A tryptophan on a strand, just after a loop proline, was the most distinctive residue of this site on a DUF2288 domain-containing protein from Pseudomonadota. The site also offered two helical methionines, a loop aspartate and a strand lysine.

Target sequence: MTNPKEILRAKVNLETAQMQWREMQRYFASGAAIFVAPELDLVETAYQMSEDNAPLISQWMAAGQFGKVTDEQAQVWWDADAVLWAVVVSPWVLVQPAGDDN

Starting binder, a 117-residue nanobody: QVQLVESGGGLVQAGDSLRLSCAASGRNFVLYSLGWFRQAPGKERERVASIGGFDDSTDYADSVKGRFTISRDNAKRTLYLQMNTLKPEDTAVYYCAAEDLRYDWYWGQGTQVTVSS

Co-folded model of the target and the binder:
Amino acid sequence: MTNPKEILRAKVNLETAQMQWREMQRYFASGAAIFVAPELDLVETAYQMSEDNAPLISQWMAAGQFGKVTDEQAQVWWDADAVLWAVVVSPWVLVQPAGDDN
Amino acid sequence: QVQLVESGGGLVQAGDSLRLSCAASGRNFVLYSLGWFRQAPGKERERVASIGGFDDSTDYADSVKGRFTISRDNAKRTLYLQMNTLKPEDTAVYYCAAEDLRYDWYWGQGTQVTVSS
Repeated sequence: MTNPKEILRAKVNLETAQMQWREMQRYFASGAAIFVAPELDLVETAYQMSEDNAPLISQWMAAGQFGKVTDEQAQVWWDADAVLWAVVVSPWVLVQPAGDDN
Repeated sequence: QVQLVESGGGLVQAGDSLRLSCAASGRNFVLYSLGWFRQAPGKERERVASIGGFDDSTDYADSVKGRFTISRDNAKRTLYLQMNTLKPEDTAVYYCAAEDLRYDWYWGQGTQVTVSS
């Protein structure tokens, strides 16, 4: 039983927002934008990153589920005027495709 | 903030090998681009090797290609430099470095490598 862990996850969830990719170019240009694959839970991913869970982060990177937003992906999102879920894990910003309503 | 501590330097003879280690503390080691730099007396600090965050892409200075290998162990939060076929011109203080985002570099204290003929 651990309630502190659920409290920390709830704080991350409250900080998660939808944002237009075109409004995030400074984060992309500085290398601060991190792609999170749609199959991962963005809130959980941000929480584990904030806890410095290096083995899990490394596992996600090896699976292609977590990584720097590429130039190719950024162009696709720019052209589509994409809306993404975003959460800050300072100095980084995690971004995830917002799903079907695009 | 990342803190970096180098070890493994020493006095060796030409042709010998050394392995440098850099222990990192701080959050999110796996995300940082890392590098080894060196500075010989009377010379400017130069990049020796780098390894990218996220993709582990490597790059080497021409003077060390084929002789030096950079690697990282994310579980141990440790950066390595394997230096083979050492030459007297490799004599320098070797620094571990981490690049957080564009304007923040973190440096270790350095470890001396001396290669005698």

Nothing was tested at the bench, so all structures and binding effects were computed predictions. Numbering is sequential along each chain and follows no antibody scheme.

At the start, CDR1 residues L31 and Y32 and CDR3 residue L101 lay against that tryptophan, target W92. Binder N28 and R77 held target D52, while F54 in CDR2 covered target I34, G67 and K68.

## Round 1

N28→I with E99→R was predicted to impair binding. In CDR1, N28 had hydrogen-bonded through its backbone to target D52, whereas E99 in CDR3 had no stable partner. The mutant could not be placed reliably, leaving it unclear whether the branched side chain or the charge reversal was responsible.

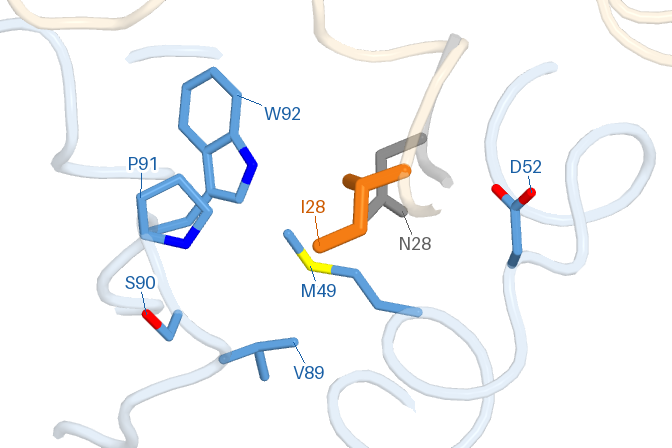
N28→I near target D52 and W92, with the old side chain gray, the new one orange and target residues blue. Throughout, dashed lines are the polar contacts of just the one model drawn; the discussion ignores those that don't recur across predictions.

## Round 2

Pairing N28→I with V30→L also impaired predicted binding. V30 had rested on target I57 and M61 in a helix, and no dependable pose emerged for the mutant. Isoleucine 28 was the common suspect in both rounds, although it was never tried alone. The starting design remained the incumbent, the best so far.

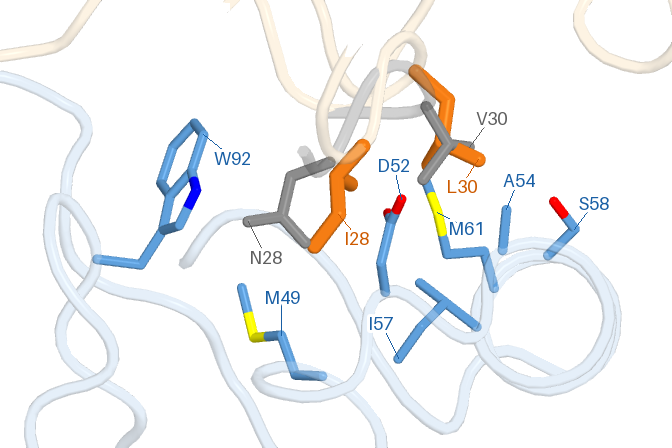
N28→I and V30→L beside target D52, I57 and M61.

## Round 3

N28→Y, F54→Q and L101→W together were predicted to improve binding and became the incumbent. Y28 kept the backbone bond to target D52 and laid its ring against target M49, P91 and W92. Q54 gave up packing on target I34 and K68 but hydrogen-bonded to the latter's backbone. W101 still met target P91 and W92, though no longer A32. Binder L31 gained target M61, and binder Y32 left target W92. Burying more nonpolar surface under Y28 plausibly helped, but no single mutation could be credited.

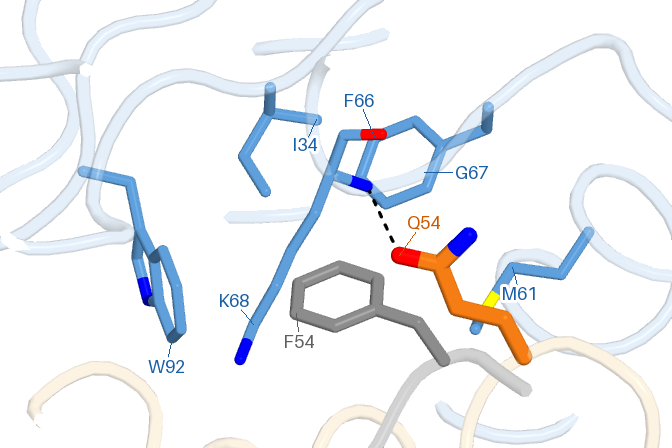
F54→Q beside target I34, G67 and K68.

## Round 4

L31→I and Q54→E impaired modelled binding and were dropped. I31 stayed on target W92 but exchanged target M61 for F66. E54 lost the bond to the target K68 backbone and only grazed target M61 and A62. Glutamate lacks glutamine's hydrogen-bond donor, which may explain that loss. Binder R77 also lost its bond to the target D52 backbone, and new packing by binder Y32 and Y103 did not compensate.

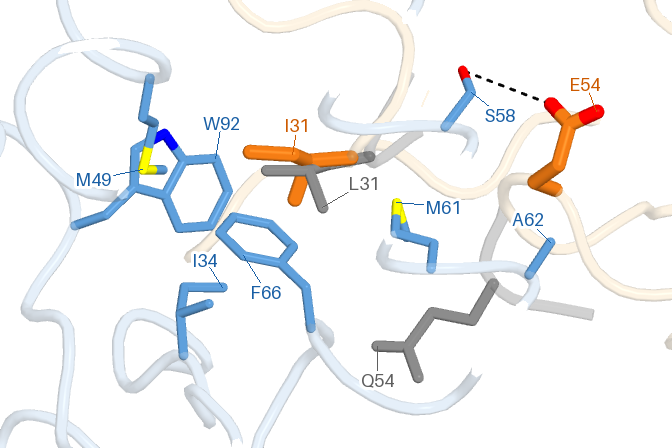
L31→I and Q54→E among target M61, A62, F66 and W92.

## Round 5

Y28→K with D100→T was predicted to impair binding severely, so the incumbent stood. No convincing complex formed. D100 had merely brushed target K68, so the likelier cause was replacing a ring on target M49, P91 and W92 with a flexible, charged side chain.

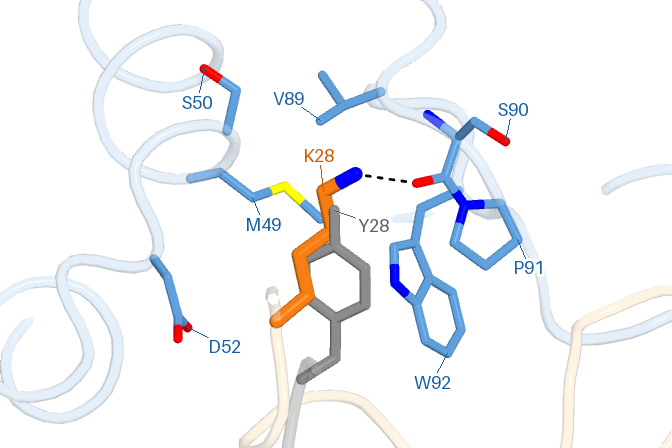
Y28→K near target M49, P91 and W92.

## Round 6

Predicted binding improved with D56→G and R102→L, and both were kept. Position 56 in CDR2 had no lasting contact either way, and position 102 in CDR3 only skimmed target S30 before and after. Binder R77 lost its bond to the target D52 backbone. These contacts did not explain the gain.

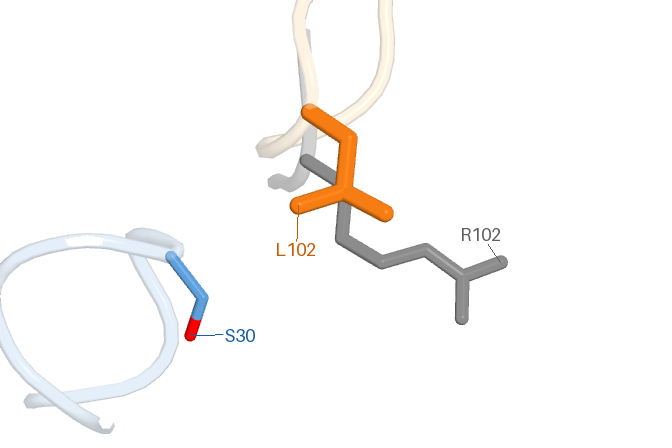
R102→L beside target S30.

## Round 7

On its own, Y32→L was predicted to improve binding, and it joined the incumbent. Neither side chain at this CDR1 position touched the target consistently, so the benefit may have come indirectly, through how the binder's loops settled.

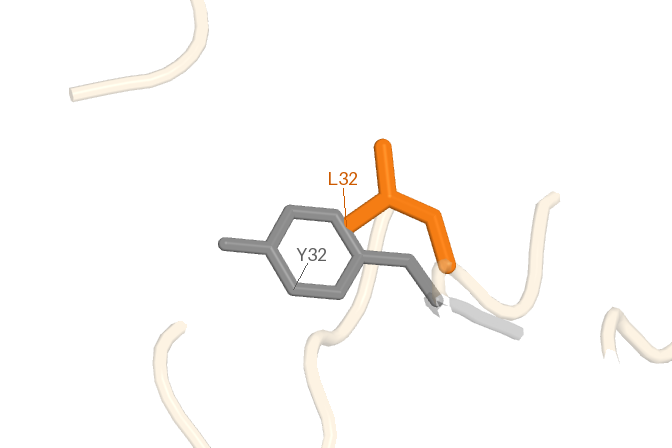
Y32→L, with no target residue near enough to draw.

## Round 8

Y28→S, L102→R and Y103→G greatly impaired computed binding and were discarded. In the incumbent, Y28 lay on target M49, D52 and W92, and L102 had by now settled against target A32, P91 and W92. Y103 touched target S30 and hydrogen-bonded to target K68. The mutant had no reliable pose, perhaps because two loops lost nonpolar packing at once.

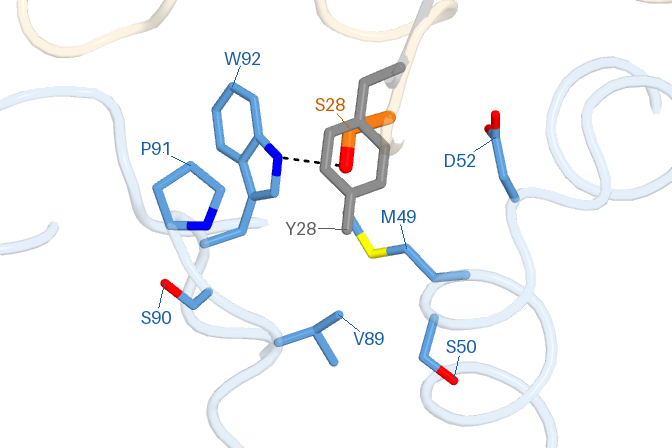
Y28→S near target M49, D52 and W92.

## Round 9

With G26→Q and R27→G, the model predicted sharply impaired binding, and neither was retained. G26 had only grazed target D52, but R27 had hydrogen-bonded to the target S50 backbone. The binder's placement became uncertain. Removing the arginine could have been responsible, as could shifting a glycine, which changes where CDR1 can bend.

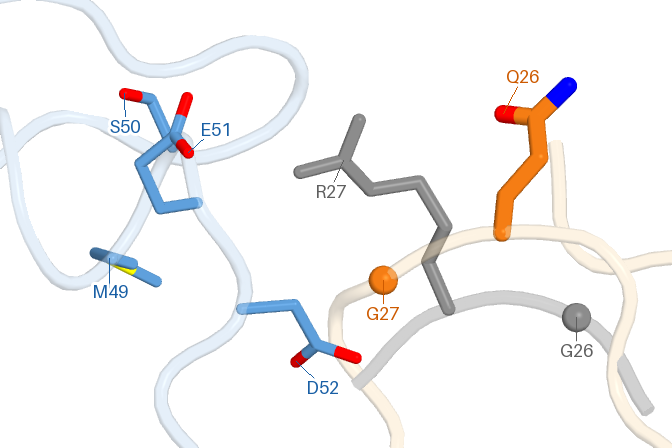
G26→Q and R27→G beside target S50 and D52.

## Round 10

The single mutation Y103→L was predicted to impair binding, so tyrosine stayed. Leucine kept neither the packing on target S30 nor the hydrogen bond to target K68, consistent with its shorter reach and lack of a hydroxyl. Binder W101 also lost target M61, suggesting that the disturbance spread along CDR3.

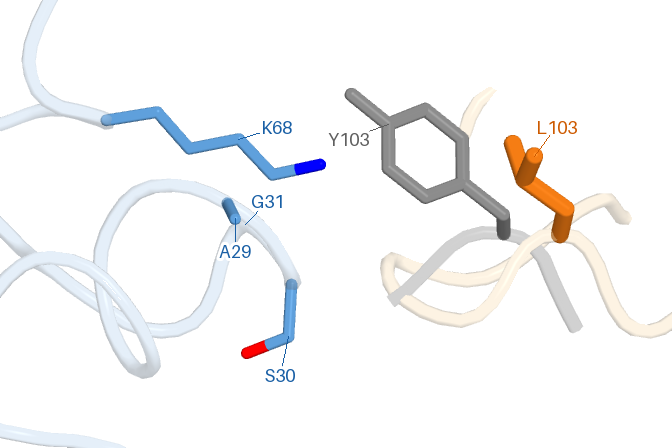
Y103→L near target S30 and K68.

## Round 11

S33→D in CDR1 and S57→R in CDR2 improved predicted binding and were carried forward. Neither position engaged the target steadily before or after, and binder Y103 lost its bond to target K68. The contacts offered no reason why the added charges were favored.

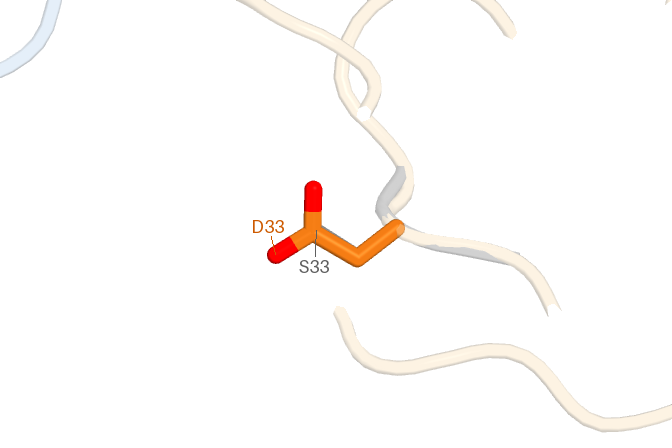
S33→D, with no target residue close enough to show.

## Round 12

G26→I with L31→F was predicted to impair binding heavily, leaving the incumbent unchanged. Position 26 still only brushed target D52. F31 kept target M61 and W92 and added I34, M49 and F66, but binder Y28 lost its packing on target D52 and binder V30 left target S58. The larger ring may have displaced CDR1 despite touching more of the target, or the loop may have needed its glycine.

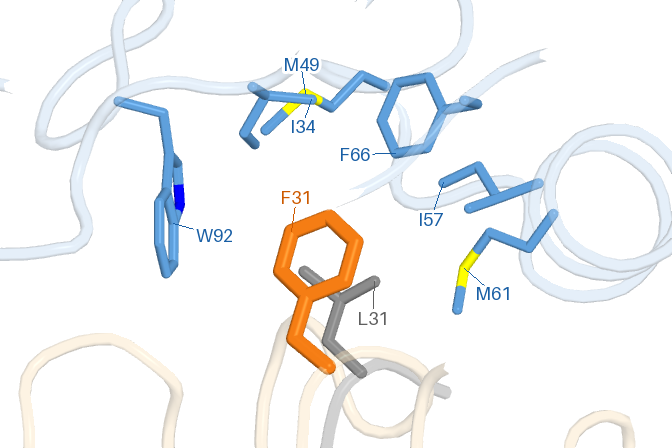
L31→F among target I34, M49, M61, F66 and W92.

## Round 13

W101→Y and L102→W strongly impaired modelled binding and were set aside. By this stage W101 spanned target I34, M61, F66, G67, K68 and W92, whereas Y101 reached only target G31, P91 and W92. L102 had covered target G31, A32, P91 and W92, but W102 scarcely reached target S30. Contacts shifted in the other two loops as well. The surface seemed to suit a broad ring at 101 followed by a smaller aliphatic side chain.

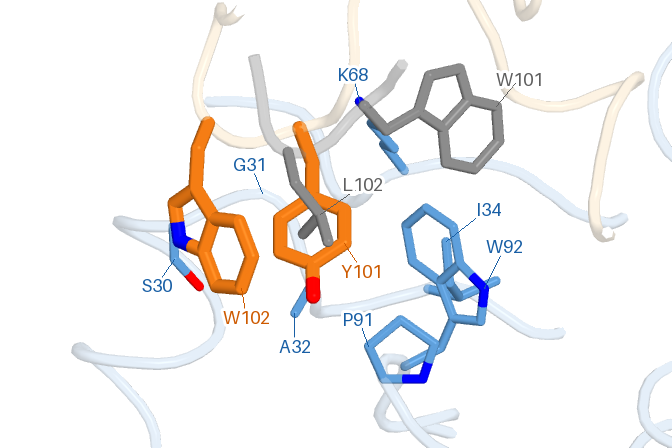
W101→Y and L102→W near target S30, I34, P91 and W92.

## Round 14

Y28→N, V30→R and L102→V were together predicted to impair binding markedly, and the incumbent held. No trustworthy pose remained. V30 had nestled among target A54, I57, S58 and M61, probably a poor setting for a long, charged arginine. The same mutant also removed the ring at 28 and shortened 102, both partners of target W92, so the causes could not be separated.

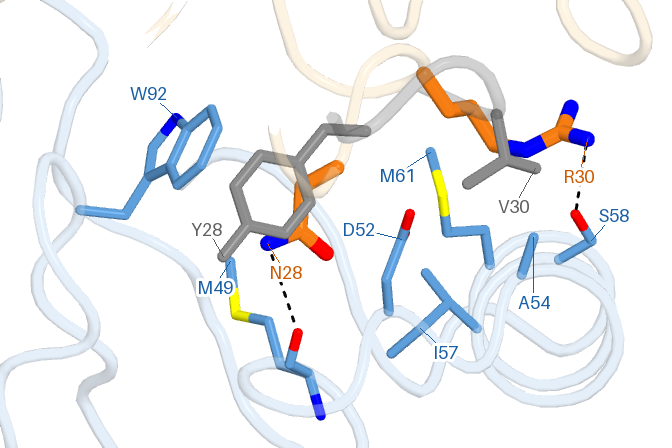
Y28→N and V30→R beside target M49, I57, M61 and W92.

## Round 15

G53→A with Y103→G improved computed binding and became the incumbent. A53, like glycine, barely met target M61, but neighboring binder Q54 gained hydrogen bonds to the backbones of target M61 and F66. G103 gave up target S30, while binder Y28 and V30 lost packing on target D52 and M61, respectively. Alanine may have steadied CDR2. Y103 may also have been easier to spare than in round 10, since its hydrogen bond had already gone.

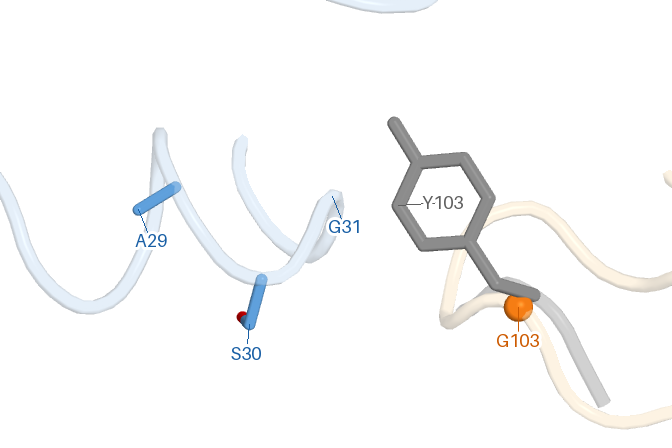
Y103→G beside target A29, S30 and G31.

## Round 16

L31→D with L102→M was predicted to impair binding severely, and both were rejected. L31 had lain on target M61 and W92, and L102 on target A32, P91 and W92. The mutant could not be positioned with confidence. Methionine is still hydrophobic, so placing a carboxylate against nonpolar surface was the more plausible cause.

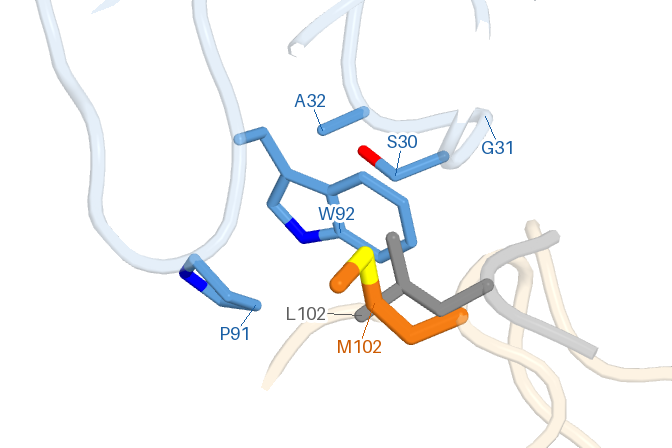
L102→M near target A32, P91 and W92.

## What the predictions favored

The best design came from round 15, with a confidently modelled interface and far better predicted binding than the start. It carried N28→Y, Y32→L, S33→D, G53→A, F54→Q, D56→G, S57→R, L101→W, R102→L and Y103→G.

Final sequence: QVQLVESGGGLVQAGDSLRLSCAASGRYFVLLDLGWFRQAPGKERERVASIGAQDGRTDYADSVKGRFTISRDNAKRTLYLQMNTLKPEDTAVYYCAAEDWLGDWYWGQGTQVTVSS

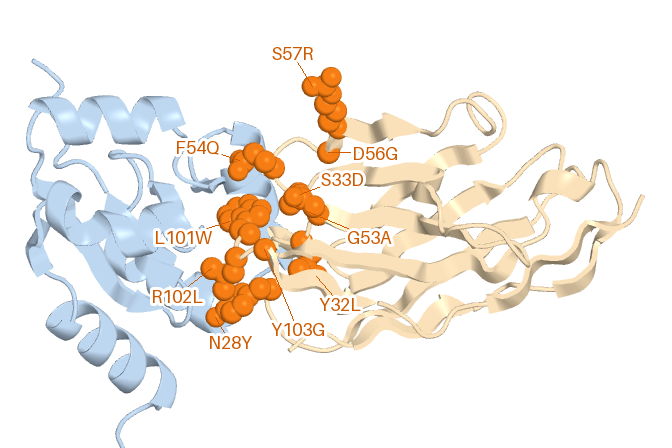
The whole final complex, with the target pale blue, the binder pale orange and side chains differing from the start as orange spheres.

The predictions favored enclosing target W92 with four binder side chains: aromatic rings at Y28 and W101, and medium aliphatic chains at L31 and L102. Beside them, compact V30 suited target I57 and S58. Polar binder residues completed the interface. R27 hydrogen-bonded to the target S50 backbone and neutral Q54 to the target M61 and F66 backbones, while framework N74 bonded to target S58 and R77 formed a salt bridge with target D52.

The predictions disfavored designs with charge at binder positions 28, 30, 31 or 54, a nonaromatic replacement for Y28, isoleucine or phenylalanine at 31, tryptophan moved from 101 to 102, or substitutions at G26 and R27. All were tried in combinations, so each individual warning remained an inference. Overall, the models preferred nonpolar side chains sized to fit around target W92, without added bulk or charge.